# A nanobody against a DUF4326 domain-containing protein

An alanine-rich helix gives a binder little to grip, because its small side chains leave a shallow surface that must be covered closely. The site considered here, on a DUF4326 domain-containing protein, combines such a helix with neighboring loops, exposed lysines and an aspartate. A nanobody must cover the nonpolar parts without stranding the charges away from water.

The target sequence: MPAAPATAPHRVQLKRIKGWKMPENTVKIDRTTRWGNPFTPAACGSVAAAVANHAAWMKGALAAPDGAVPPSVEEIRGALRGRHLACWCALNGPCHADLMLKIANGR

The starting nanobody: QVQLVETGGGLVQPGGSLRLSCTASGFTFSDEYMTWYRQAPGKQRELVAVISSNGGYTNYTDSVRGRFTISRDNTKNMVYLQMNSLKPEDTAVYYCNVMVELSWGQGTQVTVSS

This is the structural model for those sequences.
């Protein structure tokens, strides 16, 4: 088979339902992994605020709870380039996966 | 390439108002969440406000909620920050940014002093 066709790396929504399986070529980036967003919606007041704080943290503009250091661009590219990124966030709303996809697959 | 140009800063007395503007280019503006950040002397940049791609969602850091309003005009590729009831602690360089961009523009200085 040639390289995986047409499907550019994209977000996948994790689900807790019987029979659901993670698609191939997909990496979980929720808070159980090093790729997670340390800013919770509860602490930030909304999902969108938590995602904005994650972006600020990735840019060096905001310190995370407990002093967590964001993964480097090199680490993100090495692990996540070309992979779908799975998180619990609804696909029609903001998610830190959007920034992580851009970093992983950018030049 | 992404370009973000902040304008509208200045010197204002406590209780005054300013309106910041940000002109964006080099990306599909209407697809992206936009943010305002600020950096006071000797401090890290902090998030001030966020706005969704269509403007339907906004949020603010607690210290500016009720005083600052973020808005956008997708036909002009502009994002704005209306700052009312300004306080000395609002003194900072203000930056706009697209959520997925790692670099920063020059920013615009806001100084609140009597």
């Amino acid at each position: 088979m040639p390289a995986a066709p047409a499907t550019a790396p994209h977000r996948v929504q994790l689900k807790r339902i019987k029979g659901w399986k993670m698609p191939e070529n997909t990496v979980k980036i929720d808070r159980t992994t090093r790729w997670g967003n340390p800013f919770t919606p509860a602490a930030c007041g909304s999902v969108a605020a938590a995602v904005a704080n994650h972006a600020a943290w990735m840019k060096g503009a905001l310190a995370a709870p407990d002093g967590a250091v964001p993964p480097s661009v090199e680490e993100i590219r090495g692990a996540l380039r070309g992979r779908h990124l799975a998180c619990w966030c609804a696909l029609n709303g903001p998610c830190h996966a959007d920034l992580m996809l851009k970093i992983a697959n950018g030049r | 390439q992404v370009q973000l140009v902040e304008t509208g800063g200045g010197l204002v007395q406590p209780g005054g108002s300013l309106r910041l503007s940000c002109t964006a280019s080099g990306f599909t503006f209407s697809d992206e969440y936009m943010t305002w950040y600020r950096q006071a002397p000797g401090k890290q940049r902090e998030l001030v406000a966020v706005i969704s791609s269509n403007g339907g969602y906004t949020n603010y850091t607690d210290s500016v909620r009720g005083r600052f309003t973020i808005s956008r005009d997708n036909t002009k590729n502009m994002v704005y920050l209306q700052m009312n009831s300004l306080k000395p602690e609002d003194t900072a360089v203000y930056y706009c940014n697209v959520m997925v961009e790692l670099s920063w523009g020059q920013g615009t200085q806001v100084t609140v002093s009597s």

All structures and binding effects below are model predictions, not experimental findings. Numbering runs sequentially along each chain and follows no antibody scheme. Every mutation is in the binder, and abbreviated residues such as Lys59 are the target's unless assigned to the binder. Each candidate was made from the baseline, the best design up to that point.

## CDR1 and CDR2 along the alanine-rich helix

The first candidate changed threonine 35 to valine and tyrosine 57 to arginine. The threonine had no steady contact, while the tyrosine lay against Ser46 and Ala48 and hydrogen-bonded to Ser46 and the Ala49 backbone. Carrying both mutations, the modelled complex appeared far more stable, and this became the baseline. The valine packed on Ala52, the arginine found no steady partner, and the binder's Arg45 gained a backbone-to-backbone hydrogen bond with Ala61. Better nonpolar cover of Ala52 is a plausible explanation, though neither mutation was tested alone.

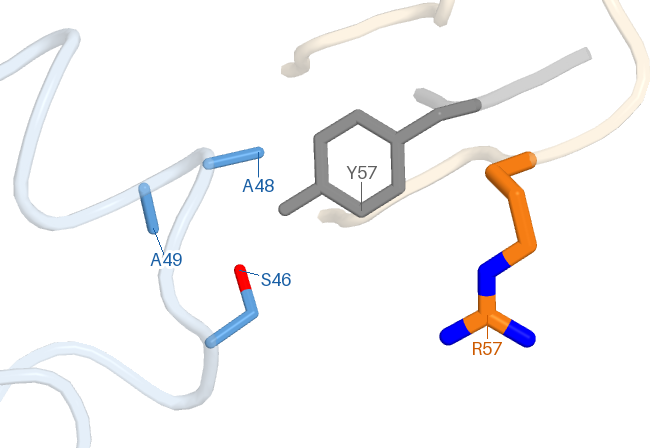
Tyrosine 57 to arginine near the target's Ser46, Ala48 and Ala49, with the old side chain gray, the new one orange and target residues blue. Here and below, any dashes link polar atoms that lie close in one sampled model; the text follows the consensus of the predictions, so the two can differ.

Asparagine 97 to glutamine lengthened a CDR3 residue that only grazed Lys59. This was predicted to make the binder less sticky, so the baseline stayed. Glutamine also just brushed Lys59, leaving the loss unexplained by contacts.

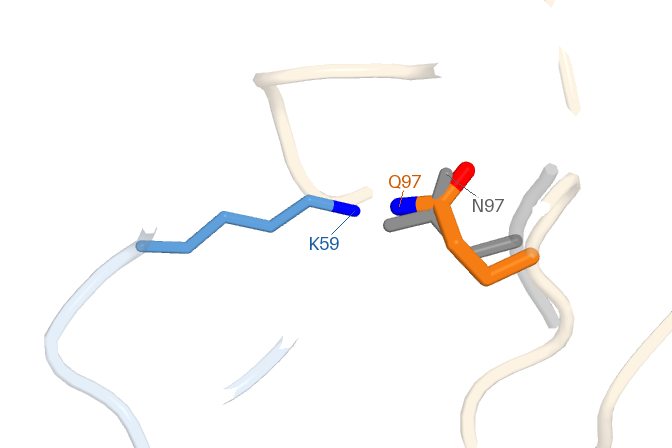
Asparagine 97 to glutamine beside the target's Lys59.

Tyrosine 33 to leucine replaced a CDR1 ring that rested on Ala48 and Pro94. The mutation was predicted to disfavor complex formation strongly and was dropped. Leucine reached only Pro94, and the binder's Met99 also lost Ala48. The broad ring probably bridged the helix and the proline loop in a way leucine could not.

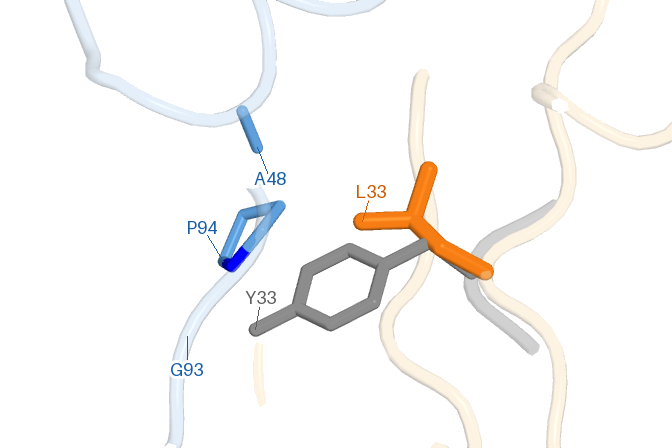
Tyrosine 33 to leucine near the target's Ala48, Gly93 and Pro94.

## CDR3 between the target's helices

Leucine 102 to phenylalanine enlarged a residue packed against Leu99 and Ile103. The expected effect on affinity was detrimental, and leucine was retained. The ring touched Met58, Lys59, Val73 and Ile103, but the target's Lys102 lost a hydrogen bond to the backbone of binder Val100 and a salt bridge to binder Glu101. The extra bulk may have shifted the loop.

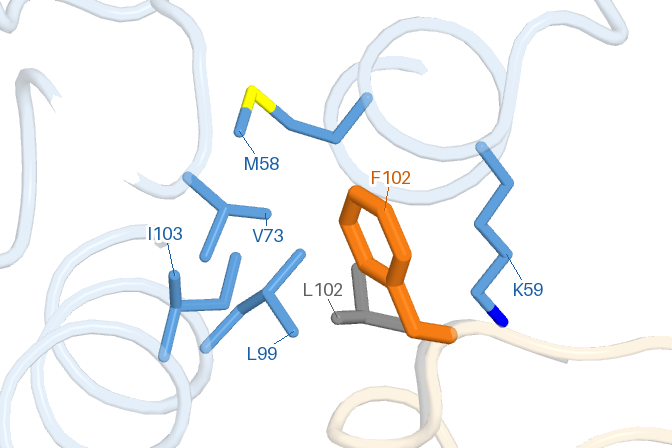
Leucine 102 to phenylalanine among the target's Met58, Lys59, Val73, Leu99 and Ile103.

Valine 100 to glutamate altered a residue that lay on Asp98 and Lys102 and hydrogen-bonded to the lysine through its backbone. The change hurt predicted binding and was discarded. Glutamate lost the lysine contacts and sat close to Asp98, where like charges probably repelled.

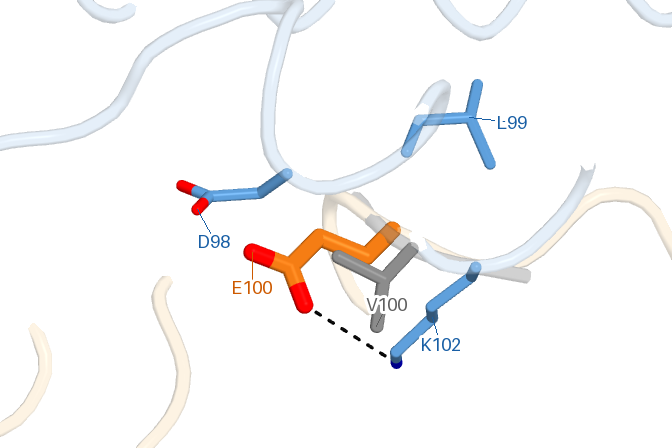
Valine 100 to glutamate near the target's Asp98, Leu99 and Lys102.

The next candidate combined methionine 99 to tryptophan with leucine 102 to phenylalanine. Methionine had covered Ala48, Val51 and Ala52, and leucine had met Leu99 and Ile103. The modelled complex appeared far less stable, and the pair was rejected. No reliable binding arrangement emerged. Phenylalanine alone had cost less, suggesting that tryptophan added to the problem, perhaps by crowding the helix.

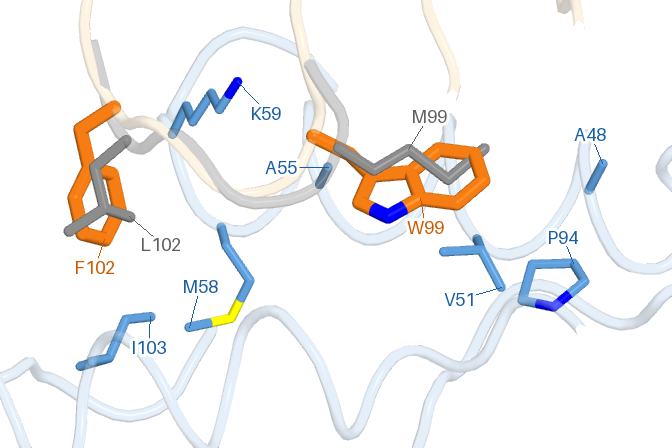
Methionine 99 to tryptophan and leucine 102 to phenylalanine, with target residues including Val51, Met58 and Ile103.

Asparagine 97 to histidine came with valine 100 to leucine, at positions that respectively skimmed Lys59 and rested on Asp98 and Lys102. Together they made the binder much less sticky in the prediction and were set aside. Both new residues made only glancing contacts. Despite gains elsewhere, the binder's Arg45 left Ala61 and its Leu102 left Ile103, suggesting that the larger side chains unsettled the fit.

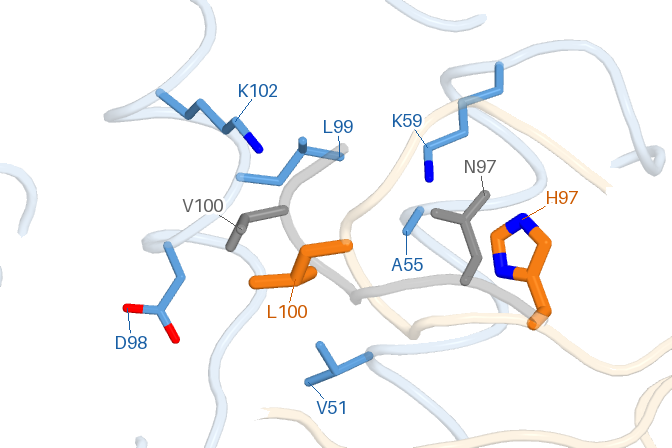
Valine 100 to leucine and asparagine 97 to histidine, with target residues including Lys59, Asp98 and Lys102.

Asparagine 59 to serine altered a CDR2 hydrogen-bond partner of Ser46, while leucine 102 to glutamate altered the contact with Leu99 and Ile103. The pair was predicted to disfavor complex formation heavily and was not kept. Serine preserved the hydrogen bond, but glutamate hardly reached Lys59 or Ile103. Placing a charge in a nonpolar patch was the likelier cost, although it was not isolated.

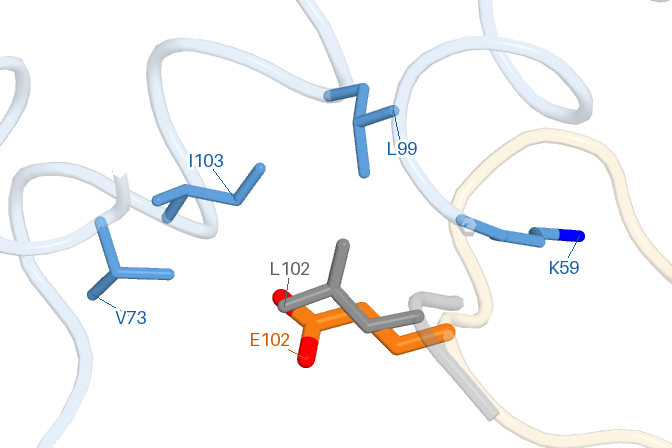
Leucine 102 to glutamate near the target's Lys59, Val73, Leu99 and Ile103.

## The proline loop and the lysines

Tyrosine 33 to asparagine and methionine 99 to tyrosine changed two residues that shared Ala48, the first also touching Pro94 and the second Val51 and Ala52. The expected effect on affinity was severely detrimental, so the baseline stood. Asparagine scarcely touched Pro94. The new tyrosine packed on Val51, Ala52 and Pro94 and hydrogen-bonded to the Ala48 backbone, but apparently could not replace the original arrangement.

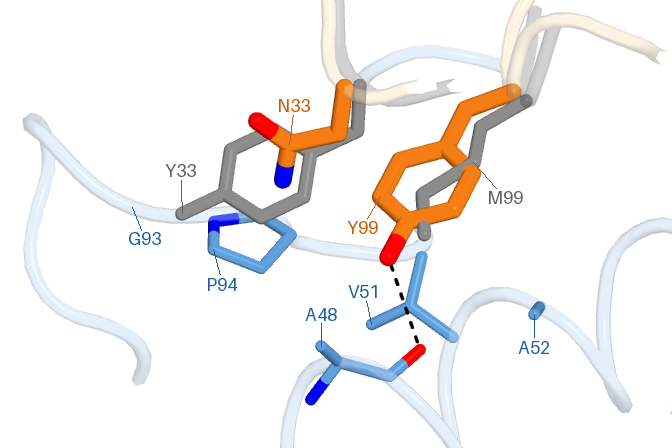
Methionine 99 to tyrosine and tyrosine 33 to asparagine, with target residues including Ala48, Ala52 and Pro94.

Serine 103 to arginine changed a residue with only marginal contact to Lys59. It was about neutral for predicted binding, and serine remained. Arginine was equally detached, probably with enough access to water to accommodate its charge.

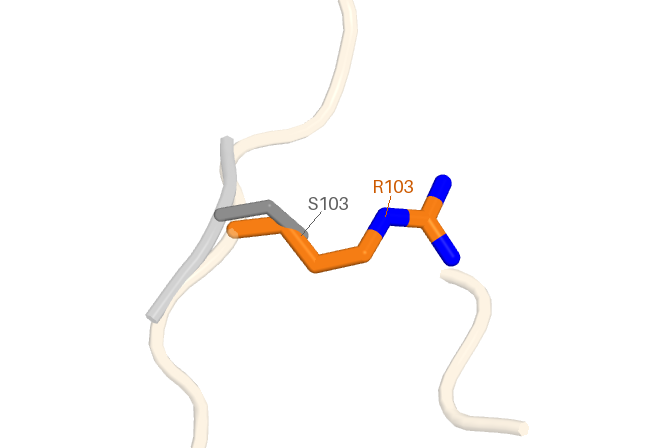
Serine 103 to arginine, with no target residue close enough to be drawn.

Tyrosine 33 to valine was paired with asparagine 97 to tyrosine, exchanging the ring on Ala48 and Pro94 and the amide near Lys59. The computed complex appeared far less stable, and neither mutation was kept. Its arrangement was too uncertain to assign contacts, though the result was consistent with a need for the ring at 33.

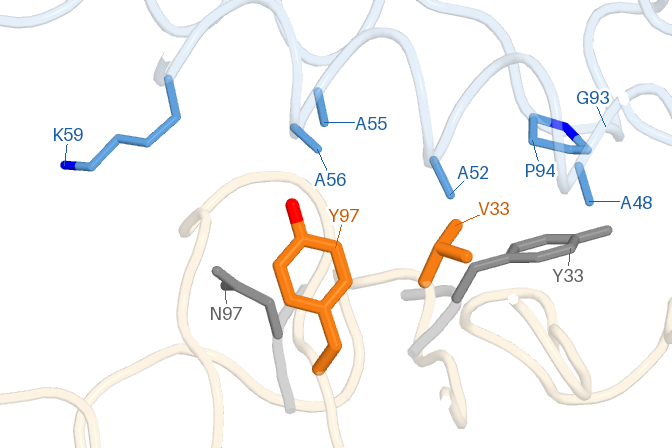
Asparagine 97 to tyrosine and tyrosine 33 to valine, with target residues including Ala48, Lys59 and Pro94.

Valine 100 to threonine swapped a methyl for a hydroxyl where the binder lay against Asp98 and Lys102. This rendered the binder stickier in the prediction and gave a new baseline. Threonine kept that packing and hydrogen-bonded to Lys102 through its side chain, where valine had used its backbone. The binder's Leu102 also gained Met58. A neutral polar group on a valine-shaped frame seemed to suit this charged patch.

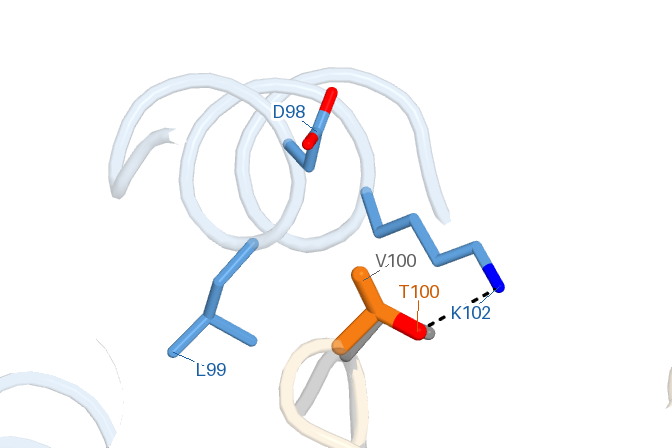
Valine 100 to threonine beside the target's Asp98, Leu99 and Lys102.

Tyrosine 33 to glutamate accompanied glutamate 101 to leucine. The tyrosine had spanned Ala48 and Pro94, and the backbone at 101 had hydrogen-bonded to Lys59. The pair was predicted to disfavor complex formation and was dropped. The backbone bond survived, but position 33 kept only Pro94. New contacts, from binder Glu32 to Lys102 and binder Arg57 to Pro94, may have softened the loss of the ring.

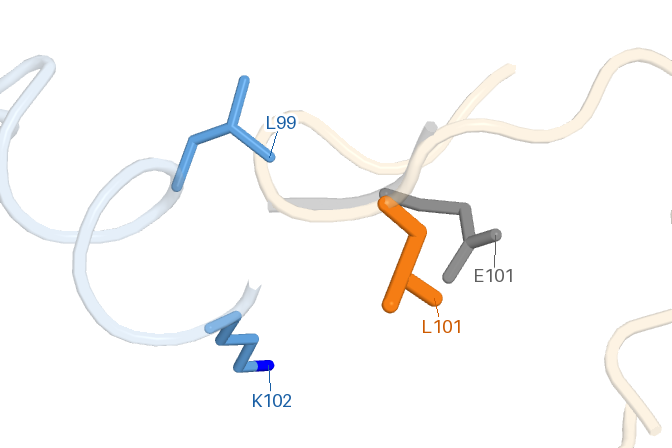
Glutamate 101 to leucine near the target's Leu99 and Lys102.

Valine 98 to glutamate and leucine 102 to aspartate changed one residue that brushed Lys59 and another nestled against Met58, Leu99 and Ile103. The expected effect on affinity was strongly detrimental, and both were discarded. No dependable binding arrangement was found. Stripping water from an acid in that nonpolar patch would be costly, but the blame could not be divided.

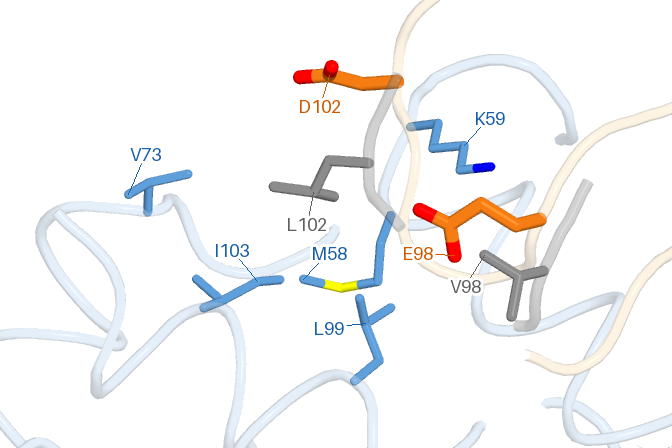
Leucine 102 to aspartate and valine 98 to glutamate, with target residues including Met58, Lys59 and Ile103.

## Around the target's Lys59 and its helix

Asparagine 59 to threonine came with asparagine 97 to tyrosine. In this baseline, the former only skimmed Ser46 and its neighbors, and the latter Lys59. The changes hurt predicted binding and were not adopted. Threonine hydrogen-bonded to Ser46, while tyrosine bonded to the Ala52 backbone and packed on Ala52, Ala55 and Lys59. The binder's Met99 lost Ala48, however, so the added contacts may have displaced better ones.

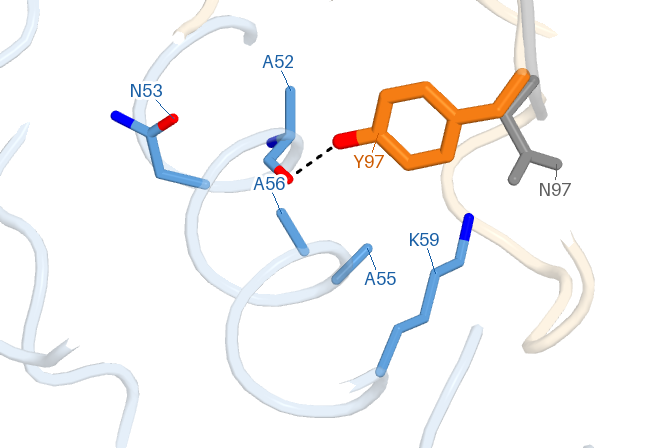
Asparagine 97 to tyrosine, with target residues including Ala52, Ala55 and Lys59.

Asparagine 97 to tyrosine was then combined with glutamate 101 to glutamine, changing both the light touch on Lys59 and a residue whose backbone bonded to it. The modelled complex appeared far less stable, leaving the baseline in place. Tyrosine again bonded to the Ala52 backbone, but position 101 lost its hydrogen bond, binder Met99 lost Ala48, and binder Gln44 lost Ala63. The nanobody may have been pushed out of position.

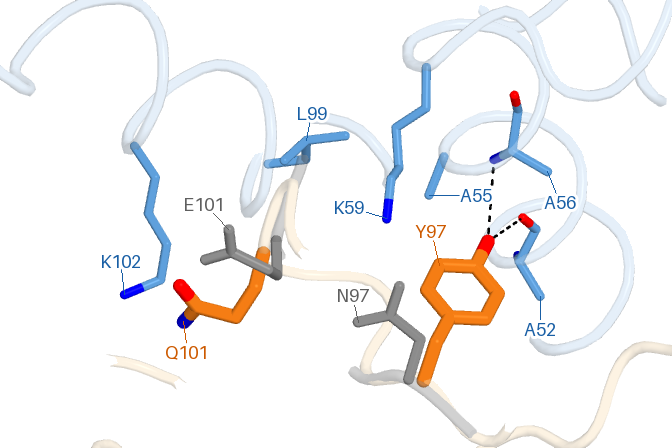
Asparagine 97 to tyrosine and glutamate 101 to glutamine, with target residues including Ala52, Lys59 and Lys102.

Tyrosine 33 to glycine removed the side chain lying on Ala48 and Pro94. The binder was predicted to be much less sticky, and tyrosine stayed. Glycine made no lasting contact, while binder Met99 lost Ala52 and binder Leu102 lost Met58. The ring therefore probably helped seat CDR3 as well.

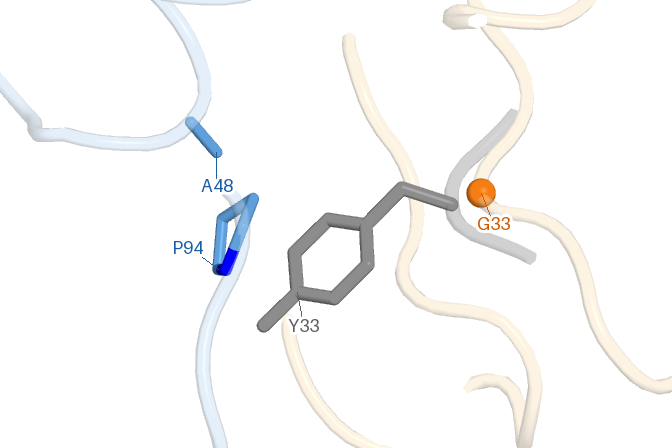
Tyrosine 33 to glycine near the target's Ala48 and Pro94.

Asparagine 97 to isoleucine and glutamate 101 to aspartate revisited the glancing contact and the backbone bond to Lys59. The pair was predicted to disfavor complex formation and was rejected. Both interactions persisted, and the binder's Glu32 and Tyr37 even gained polar partners, so the contacts did not explain the result.

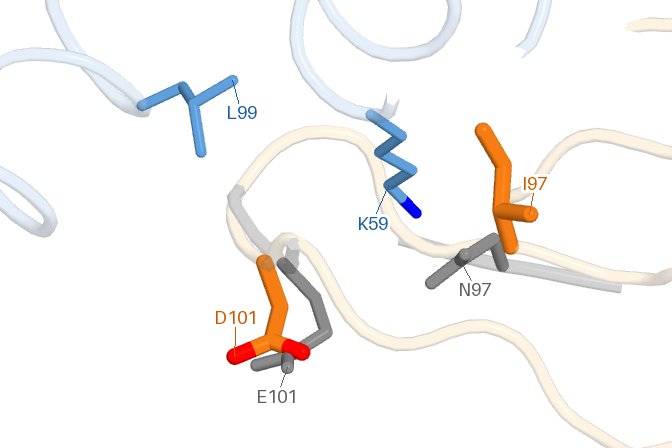
Glutamate 101 to aspartate and asparagine 97 to isoleucine near the target's Lys59 and Leu99.

Arginine 57 to aspartate was paired with asparagine 97 to serine. The arginine had no steady partner, and the asparagine barely met Lys59. The expected effect on affinity was beneficial, and both were carried forward. Aspartate remained unengaged, but serine hydrogen-bonded to Lys59, binder Glu32 formed a salt bridge with Lys102, and binder Leu47 packed on Ala52. The small hydroxyl may have fitted better, though the charge reversal at 57 could also have contributed.

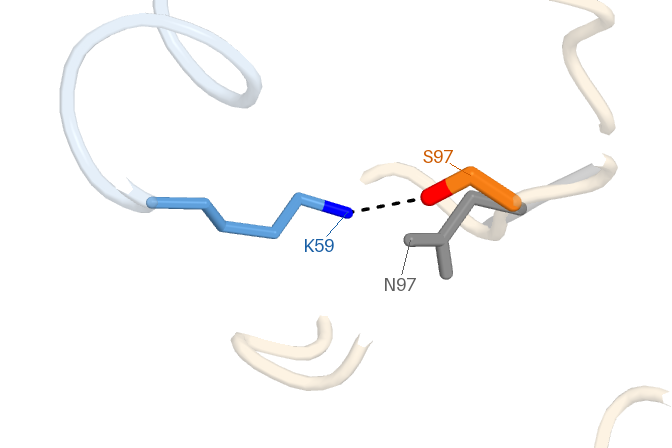
Asparagine 97 to serine beside the target's Lys59.

## The whole interface

That last candidate was the best overall, with far better predicted binding than the start and a confidently modelled interface. Its net mutations were threonine 35 to valine, tyrosine 57 to aspartate, asparagine 97 to serine and valine 100 to threonine.

The final nanobody: QVQLVETGGGLVQPGGSLRLSCTASGFTFSDEYMVWYRQAPGKQRELVAVISSNGGDTNYTDSVRGRFTISRDNTKNMVYLQMNSLKPEDTAVYYCSVMTELSWGQGTQVTVSS

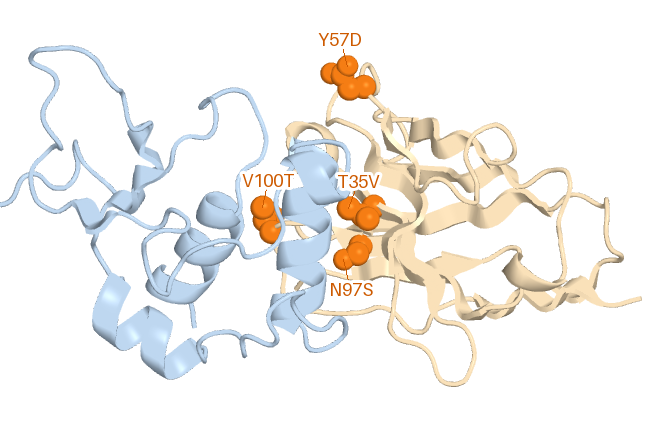
The final complex, with the target pale blue, the binder pale orange and side chains that differ from the start as orange spheres.

The predictions favored close nonpolar cover of the alanine-rich helix, with the binder's Tyr33 bridging Ala48 and Pro94, its Met99 lying along Ala48, Val51 and Ala52, and its Val35 meeting Ala52. Leucine at 102 suited the patch formed by Met58, Leu99 and Ile103. The binder's framework residues Tyr37, Gln44, Arg45, Leu47 and Trp104 extended the interface, but were never varied.

Beside the target's lysines, the predictions favored small hydroxyl side chains: threonine at 100 for Lys102 and, less certainly, serine at 97 for Lys59. The binder's Glu32 and Glu101 supplied salt bridges to Lys102, while positions 57 and 103 needed no firm target contact. The predictions argued against losing the ring at 33, enlarging 97, 99, 100 or 102, and placing acids at 100 or 102, although several of these warnings rested on paired mutations.